# Mutational analysis of a nanobody against a Chloroflexota cupin protein

The binder, a 119-residue nanobody (VHH), covers a surface of strands and adjoining loops on a cupin domain-containing protein from a Chloroflexota bacterium. The strands offer a mix of small, nonpolar and polar side chains, and one loop presents a leucine followed by two aspartates. All structures and binding effects described here are computed estimates that only experiments could confirm.

Target sequence: MTLRRITASAGGALSPSTSSLASEAIRLPAGQRALNRQTSGATALIVAEGEVAIGTLDDNATLTAGEGVLLEANSPYSLVAEMDSLALLFTVPADTAMDDPATH

Starting nanobody: QVQLVESGGGLVQAGGSLRLSCAASGSTLRGTDVGWYRQAPGKQRELVATIYPYDLEVYADSVKGRFTISRDNAKNTVYLQMNSLKPEDTAVYYCRHTIRSGGIRTYYWGQGTQVTVSS

Predicted complex (target, then binder):
């Protein structure tokens, strides 16, 4: 099995994905916002460094290093970094053929 | 007593704009959660926009790019600027203020303001 590294860079980074799992690293300087984001599938967001406030339509939290949240598919959300921060996102891509019509 | 009063609703043609206001008394909106909900006849109330501490804004996909939530702390008021209005935006719009104390969330609602978008 070949290891696939997740690497953060300034202004965001392309991260490796498999057919079953996408990853993203977001580096946010203090005060930086990432507004109007939306999950494409079920997502785990974990703060690796710093402190990030996250909001969804109906809830919010402030996350420090080692903390994270789970987001459902197609969820709008926004982030703001309260200090220089690194967030890691892991997404299960939405399945356009998950349910076979024969099961309904 | 905490009171929220919405205003700014009315009748507007499709493609038009309105600005709703949610003015609070008895509690500060600064640094708190304020959401805008809407309810069309025969439908469930739906959340369309929320503003959080640090002015973190979140929008439902159906209004993203057309609606803007904002806060004026000096007036203790939250606004919803609605542009490019469509007939499907017709609803009663409500603001909700959320207060967190001791791990408990308390919700306060306004009376609602009617928005009617004619085609």
């Amino acid at each position: 099995m070949t290891l696939r590294r997740i690497t953060a860079s300034a202004g965001g980074a392309l991260s490796p994905s498999t057919s079953s799992l996408a990853s993203e690293a977001i580096r946010l300087p203090a005060g930086q916002r990432a507004l109007n984001r939306q999950t494409s599938g079920a997502t785990a967001l974990i703060v690796a460094e710093g402190e990030v406030a996250i909001g969804t339509l109906d809830d919010n939290a402030t996350l420090t290093a080692g903390e994270g949240v789970l987001l459902e598919a197609n969820s709008p959300y926004s982030l703001v970094a309260e200090m220089d921060s690194l967030a890691l996102l892991f997404t299960v891509p939405a399945d356009t053929a998950m349910d076979d019509p024969a099961t309904h | 007593q905490v009171q929220l009063v919405e205003s700014g609703g009315g009748l507007v043609q499709a493609g038009g704009s309105l600005r709703l206001s949610c003015a609070a008394s008895g509690s500060t909106l600064r640094g708190t959660d304020v959401g805008w909900y809407r309810q069309a006849p025969g439908k469930q109330r739906e959340l369309v926009a929320t503003i959080y501490p640090y002015d973190l804004e979140v929008y439902a996909d159906s209004v993203k790019g057309r609606f803007t939530i904002s806060r004026d702390n000096a007036k203790n008021t939250v606004y919803l600027q609605m542009n490019s209005l469509k007939p499907e935006d017709t609803a009663v719009y409500y603001c909700r203020h959320t207060i967190r104390s001791g791990g408990i969330r308390t919700y306060y609602w306004g009376q609602g303001t009617q928005v009617t978008v004619s085609s």

Numbering is sequential along each chain and follows no antibody scheme. The nanobody lays CDR2 across target residues I54 to N60 and P76 to E82, with further contacts from CDR3 and the framework. All mutations are in the binder. Each mutant is made from and compared with the reference, the best design at that point.

## 1. D33E/Y59L

In the starting design, binder D33 in CDR1 grazes target N60, and binder Y59 in CDR2 makes only light contact with target N36, L57 and P76. Predicted binding under D33E/Y59L is severely impaired. The mutant has no reliable bound structure, so the effects of the longer acid and the lost aromatic ring cannot be told apart. Neither mutation is kept.

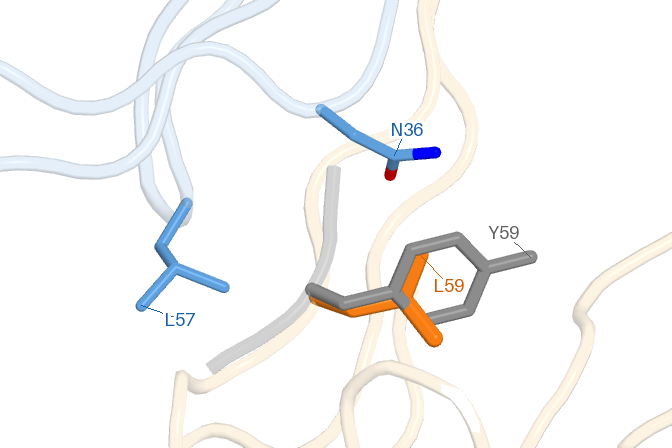
Y59L is laid onto the earlier pose, with the old side chain in gray, the new one in orange and target N36 and L57 in blue. Here and below, any dashes link polar atoms that lie close in one sampled model; the discussion ignores those that don't recur across predictions.

## 2. T50Y/R105K

Binder T50 in CDR2 hydrogen-bonds to the backbone of target L57, while binder R105 in CDR3 forms a salt bridge with target D59. Versus the reference, T50Y/R105K is predicted to be a far weaker binder and is discarded. It cannot be placed on the target with confidence. Lysine preserves the positive charge, so crowding by the tyrosine is a plausible cause, but the pair does not isolate it.

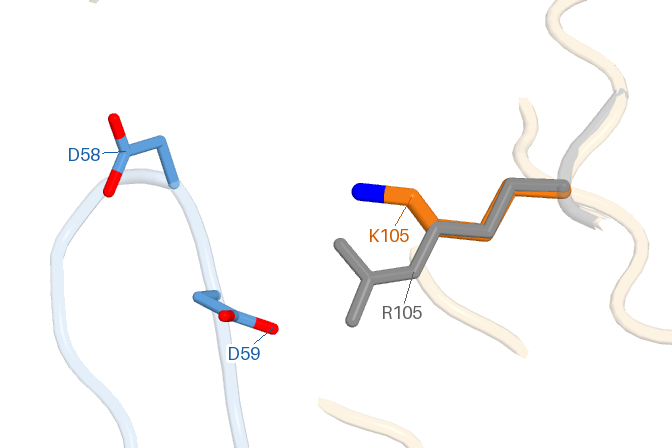
R105K is superimposed on the earlier pose beside target D58 and D59.

## 3. E57S

Binder E57 in CDR2 hydrogen-bonds through its backbone to target S78. E57S leaves the nanobody an about equally good binder in the prediction, and the reference stands. Serine makes the same bond, which probably survives because it needs no particular side chain.

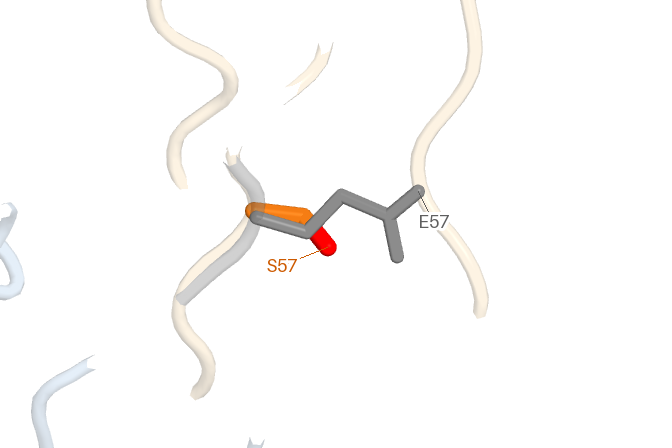
E57S is shown with no target residue close enough to be drawn.

## 4. Y52G/Y54G

Both tyrosines lie in the binder's CDR2. Y52 rests against target G55, T56, D59 and N60 and hydrogen-bonds to the target backbone from T56 to D59. Binder Y54 contacts target E82 and bonds through its own backbone to target R33. After Y52G/Y54G, the computed affinity is much lower, and the mutant is dropped. No dependable complex emerges. The glycines remove both rings and may also make CDR2 too flexible.

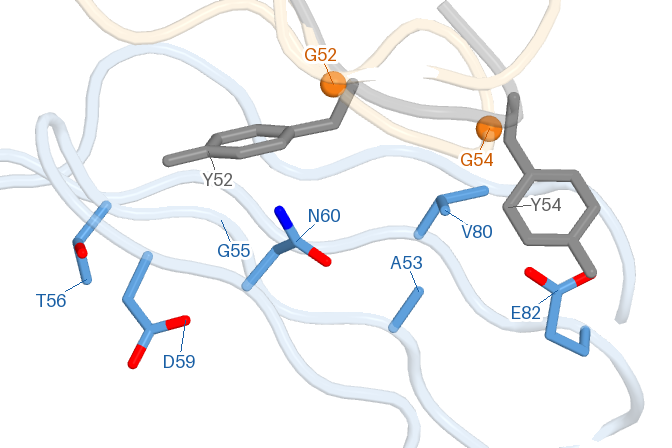
Y52G/Y54G is shown with target A53, G55, T56, D59, N60, V80 and E82.

## 5. Y52W

Tryptophan replaces binder Y52, which lies along target G55 to N60 and hydrogen-bonds to the loop backbone there. For this binder, Y52W is predicted to help binding, and the mutant becomes the reference. W52 bonds to the backbone of target T56 and lies against target D58, D59 and N60. The bonds to the target backbone at L57, D58 and D59 disappear, suggesting that the broad indole surface suits this loop better than the tyrosine's hydrogen-bond network does.

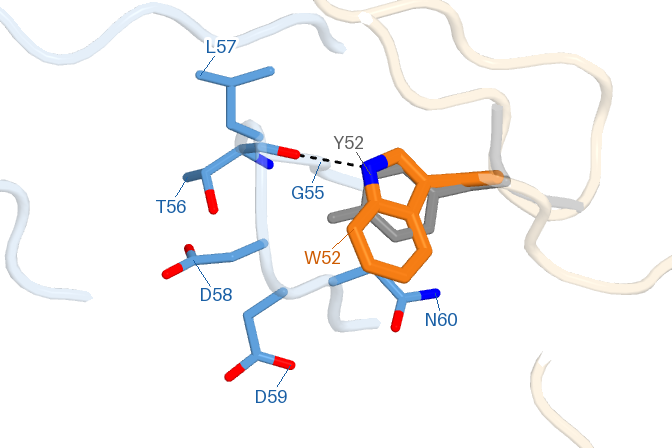
Y52W is shown beside target residues G55 to N60.

## 6. W52G/L56V

Binder W52 covers the target's acidic loop, and binder L56 in CDR2 sits against target I54, S78, L79 and V80. With W52G/L56V, predicted affinity is greatly diminished versus the reference, which stays in place.

G52 only brushes target N60, whereas V56 keeps the leucine's partners and adds target A53 and G55. Binder D33 and P53 gain contacts with target N60, and binder Y54 bonds to target E51. However, binder L47, T50 and K64 lose interactions with target D58, L57 and Q38, respectively. Removal of the indole is the likelier cause of this rearrangement, although it is not tested alone here.

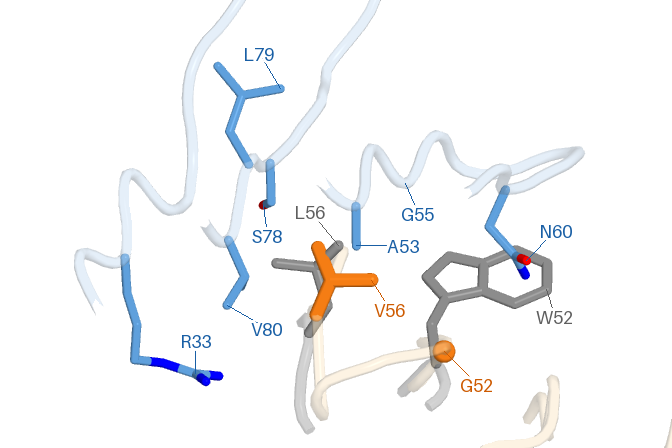
W52G/L56V is shown with target R33, A53, G55, N60 and S78 to V80.

## 7. Y59L

Binder Y59, at the fringe of target N36, L57 and P76, now changes alone. Modelled binding under Y59L is essentially preserved, and the mutation is not adopted. Leucine skims the same residues, and binder K64 gains a hydrogen bond to the backbone of target N36. The ring appears dispensable, which points to D33E as the likely liability in mutant 1, although that mutant still had tyrosine at position 52.

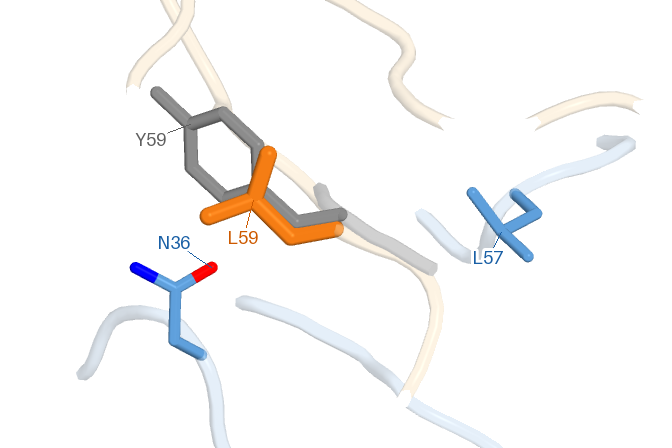
Y59L is shown near target N36 and L57.

## 8. W52N

A small amide replaces the indole of binder W52, which bonds to the backbone of target T56 and covers target D58 to N60. Versus the reference, W52N is expected to be the weaker binder, so tryptophan stays. N52 reaches only target N60. Binder D33 and Y54 also gain contacts with that residue, and binder T50 settles against target L57, but these additions apparently cannot make up for the uncovered loop.

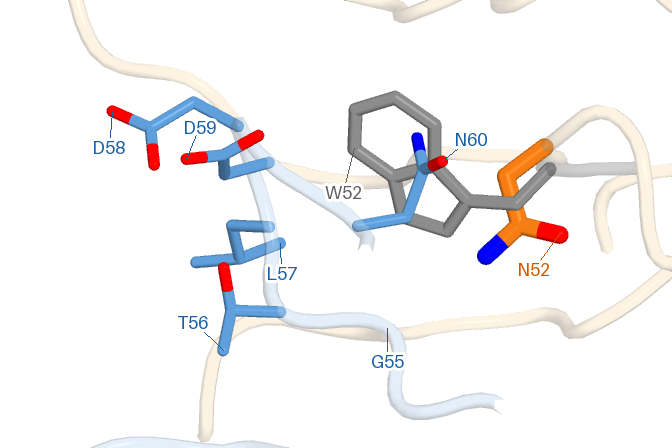
W52N is shown alongside target G55 to N60.

## 9. W52S

Binder W52, with its contacts to target T56 and D58 to N60, is shortened to serine. W52S leaves the nanobody a much weaker predicted binder and is rejected. Its binding geometry is too uncertain to assign contacts. Together with W52N, the result suggests that a small hydrogen-bonding group is no substitute for a large ring here.

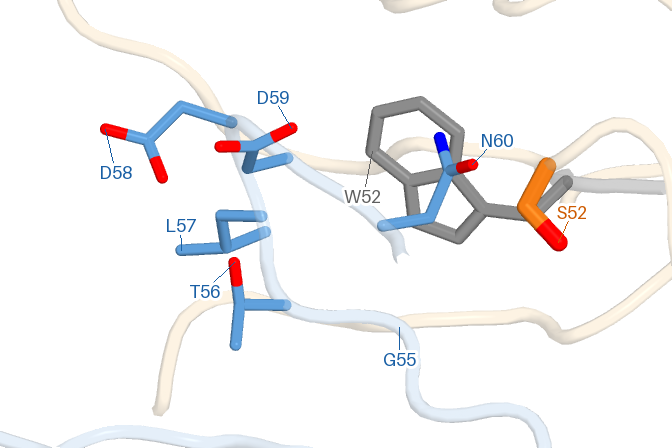
W52S is shown with the target segment from G55 to N60.

## 10. W52L/P53S

Binder W52 spans the acidic loop, while its CDR2 neighbor P53 has only marginal contact with target N60. After W52L/P53S, the expected affinity is far lower, and neither mutation is retained. The mutant adopts no trustworthy pose. Leucine is hydrophobic but lacks the indole's flat face and hydrogen-bond donor, and losing proline may loosen CDR2. Either change could be responsible.

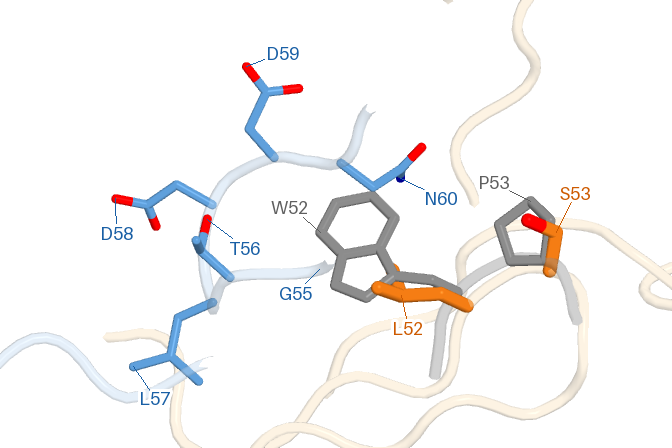
W52L/P53S is shown next to target G55 to N60.

## 11. T50M

Methionine replaces binder T50, a hydrogen-bond partner of the target L57 backbone. For this binder, T50M hinders predicted binding, and threonine is kept. M50 loses the bond and only grazes target L57, while binder framework residue L47 loses contact with target D58. A short side chain with a hydroxyl probably fits beside this backbone better than a long nonpolar one.

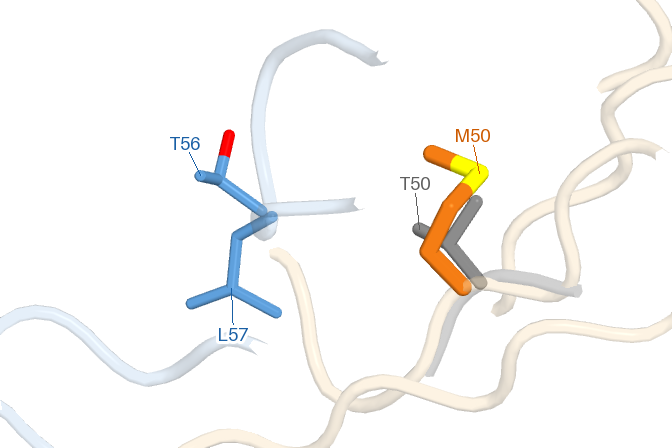
T50M is shown beside target T56 and L57.

## 12. L56V/Y59H

Binder L56 contacts target I54 and S78 to V80, and binder Y59 lies loosely beside target N36, L57 and P76. With L56V/Y59H, computed affinity is improved over the reference, and both mutations are carried forward with Y52W.

V56 nestles against target A53, S78 and V80, and H59 hydrogen-bonds to target N36. In CDR3, binder R100 loses its hydrogen bond to target N60, and binder R105 its salt bridge with target D59, so neither interaction seems essential. The compact valine may fit the strand surface better, and histidine turns a loose contact into a polar bond, but their separate contributions are unresolved.

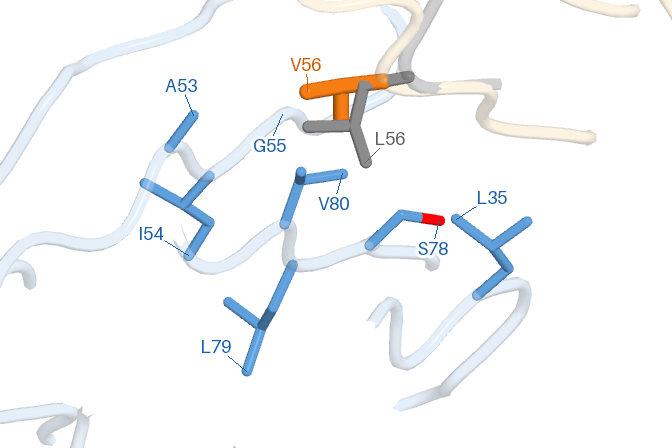
L56V is shown with target L35, A53 to G55 and S78 to V80.

## 13. T50G/Y54L

In the new reference, binder T50 both touches target L57 and bonds to its backbone, while binder Y54 rests against target E82. Binding under T50G/Y54L is predicted to be strongly impaired, and the pair is discarded.

G50 makes no lasting contact, whereas L54 still meets target E82. Binder W52 shifts from target D58 and D59 toward G55, and binder V58 loses target P76. New hydrogen bonds from binder D33 to target N60 and from binder K64 to the target N36 backbone do not compensate. Loss of the threonine as an anchor would agree with T50M, but Y54L may contribute.

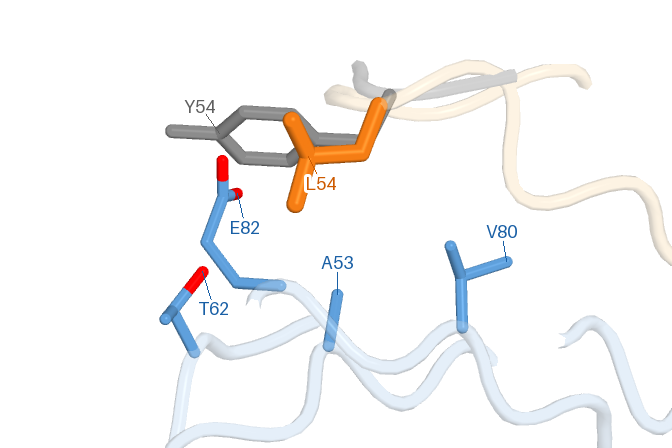
Y54L is shown with target A53, T62, V80 and E82.

## 14. Y54S/R105Q

Binder Y54 contacts target E82, and binder R105 no longer has a stable partner on the target. Versus the reference, Y54S/R105Q is modelled as a comparably good binder and is not taken forward. S54 hydrogen-bonds to target E82, while Q105 stays unengaged. A bond from the hydroxyl to the acid plausibly offsets the missing ring contact.

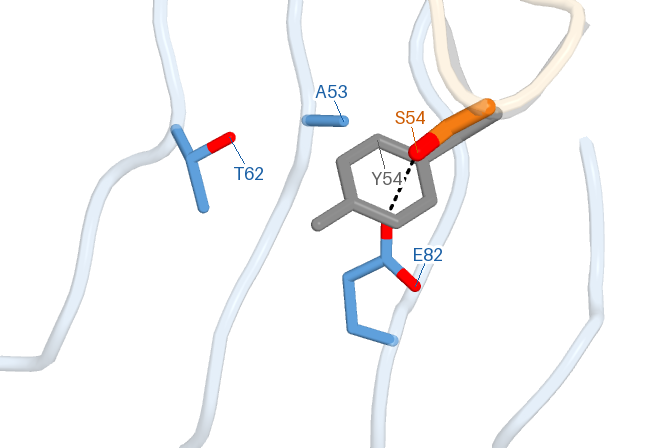
Y54S is shown near target A53, T62 and E82.

## 15. T32S/Y54S

Binder T32 in CDR1 makes no persistent target contact, and binder Y54 again starts against target E82. T32S/Y54S leaves predicted binding about as strong as before, with no change of reference. S32 remains free of the target, and S54 again bonds to target E82. The repeated result suggests that binder position 54 does not need an aromatic ring.

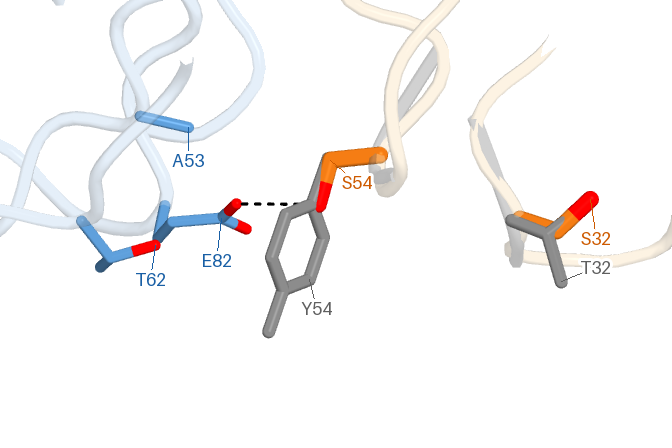
T32S/Y54S is shown with target A53, T62 and E82.

## 16. R30E

This mutation reverses the charge of binder R30, a CDR1 residue without a consistent target partner. After R30E, the computed affinity is about the same, and arginine stays. E30 also makes no lasting contact, which probably explains why the charge matters so little.

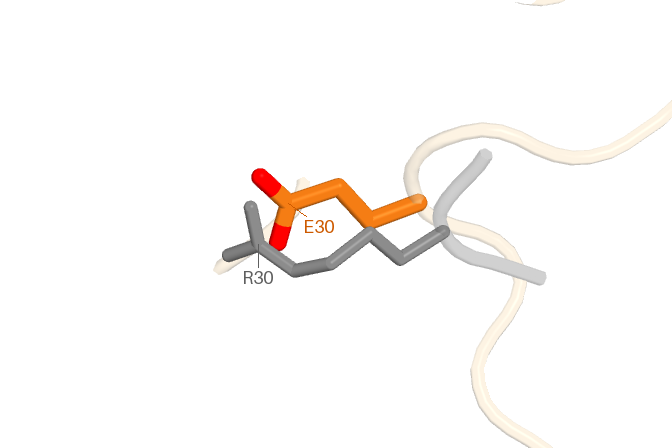
R30E is shown with no target residue near enough to appear.

## 17. L29F

Binder L29, also in CDR1, has no sustained contact with the target. For this binder, L29F is predicted to be roughly binding-neutral and is not adopted. The larger phenylalanine finds no partner either, consistent with this part of CDR1 lying outside the interface.

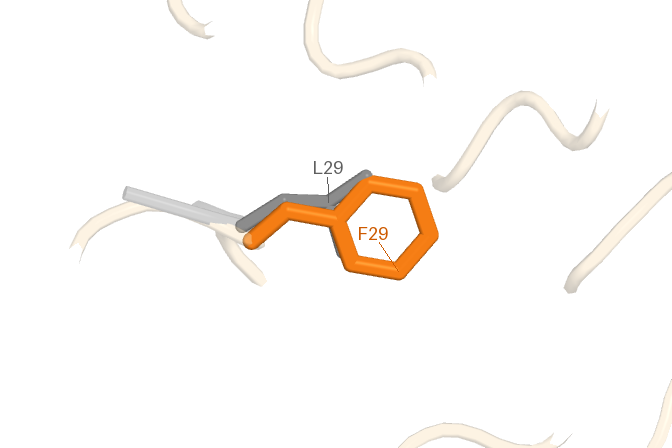
L29F is shown without target residues, none being close enough to draw.

## 18. E57N/V58A

Binder E57 now forms a salt bridge with target R33 in addition to its backbone bond to target S78. Its CDR2 neighbor V58 sits against target G55, T56, L57 and P76. With E57N/V58A, predicted affinity is sharply diminished versus the reference, which is retained. No reliable complex is obtained. Asparagine removes the charge and alanine reduces the nonpolar surface, so both may matter. The tolerance of E57S hints at V58A, but that result comes from a design without the salt bridge.

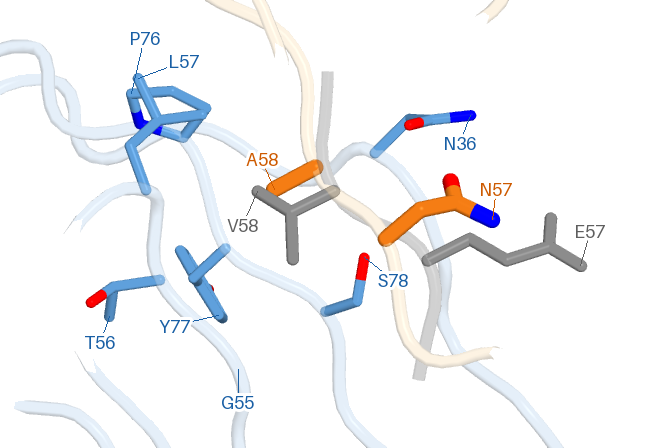
E57N/V58A is shown with target N36, G55 to L57 and P76 to S78.

## Final design and target preferences

The best design carries Y52W/L56V/Y59H. It is predicted to bind far better than the starting nanobody, and its interface is modelled with moderate confidence.

Final sequence: QVQLVESGGGLVQAGGSLRLSCAASGSTLRGTDVGWYRQAPGKQRELVATIWPYDVEVHADSVKGRFTISRDNAKNTVYLQMNSLKPEDTAVYYCRHTIRSGGIRTYYWGQGTQVTVSS

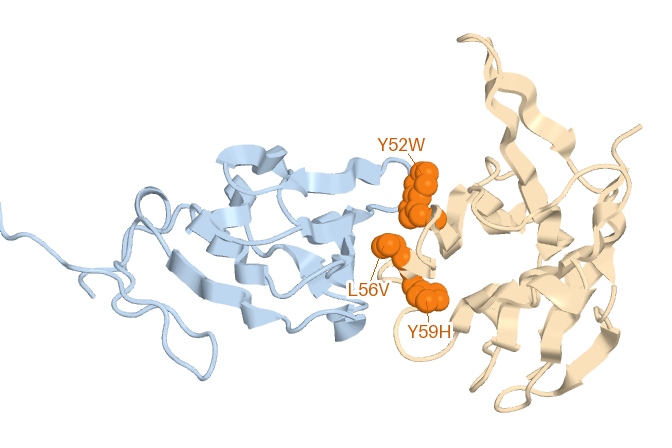
The final complex is shown with the target in pale blue, the binder in pale orange and the side chains of Y52W/L56V/Y59H as orange spheres.

The predictions favor an interface carried by CDR2. Against the target loop around T56 to D59, they favor a large aromatic at binder position 52, with tryptophan ahead of tyrosine, and a threonine at 50 that can bond to the backbone. They also favor a compact valine at binder position 56 combined with a hydrogen-bonding histidine at 59. Binder E57 and V58 supply a charge opposite target R33 and a nonpolar contact near target P76. The framework supports these positions, with binder L47 against target L57 and D58, and binder D61 and K64 at target Q38.

Serine is tolerated at binder position 54, as are the tested changes at 29, 30, 32 and, in the final background, 105. The predictions argue against small or nonaromatic residues at binder position 52, replacing the short hydroxyl side chain at 50, giving up E57 and V58 together and, less certainly, lengthening D33.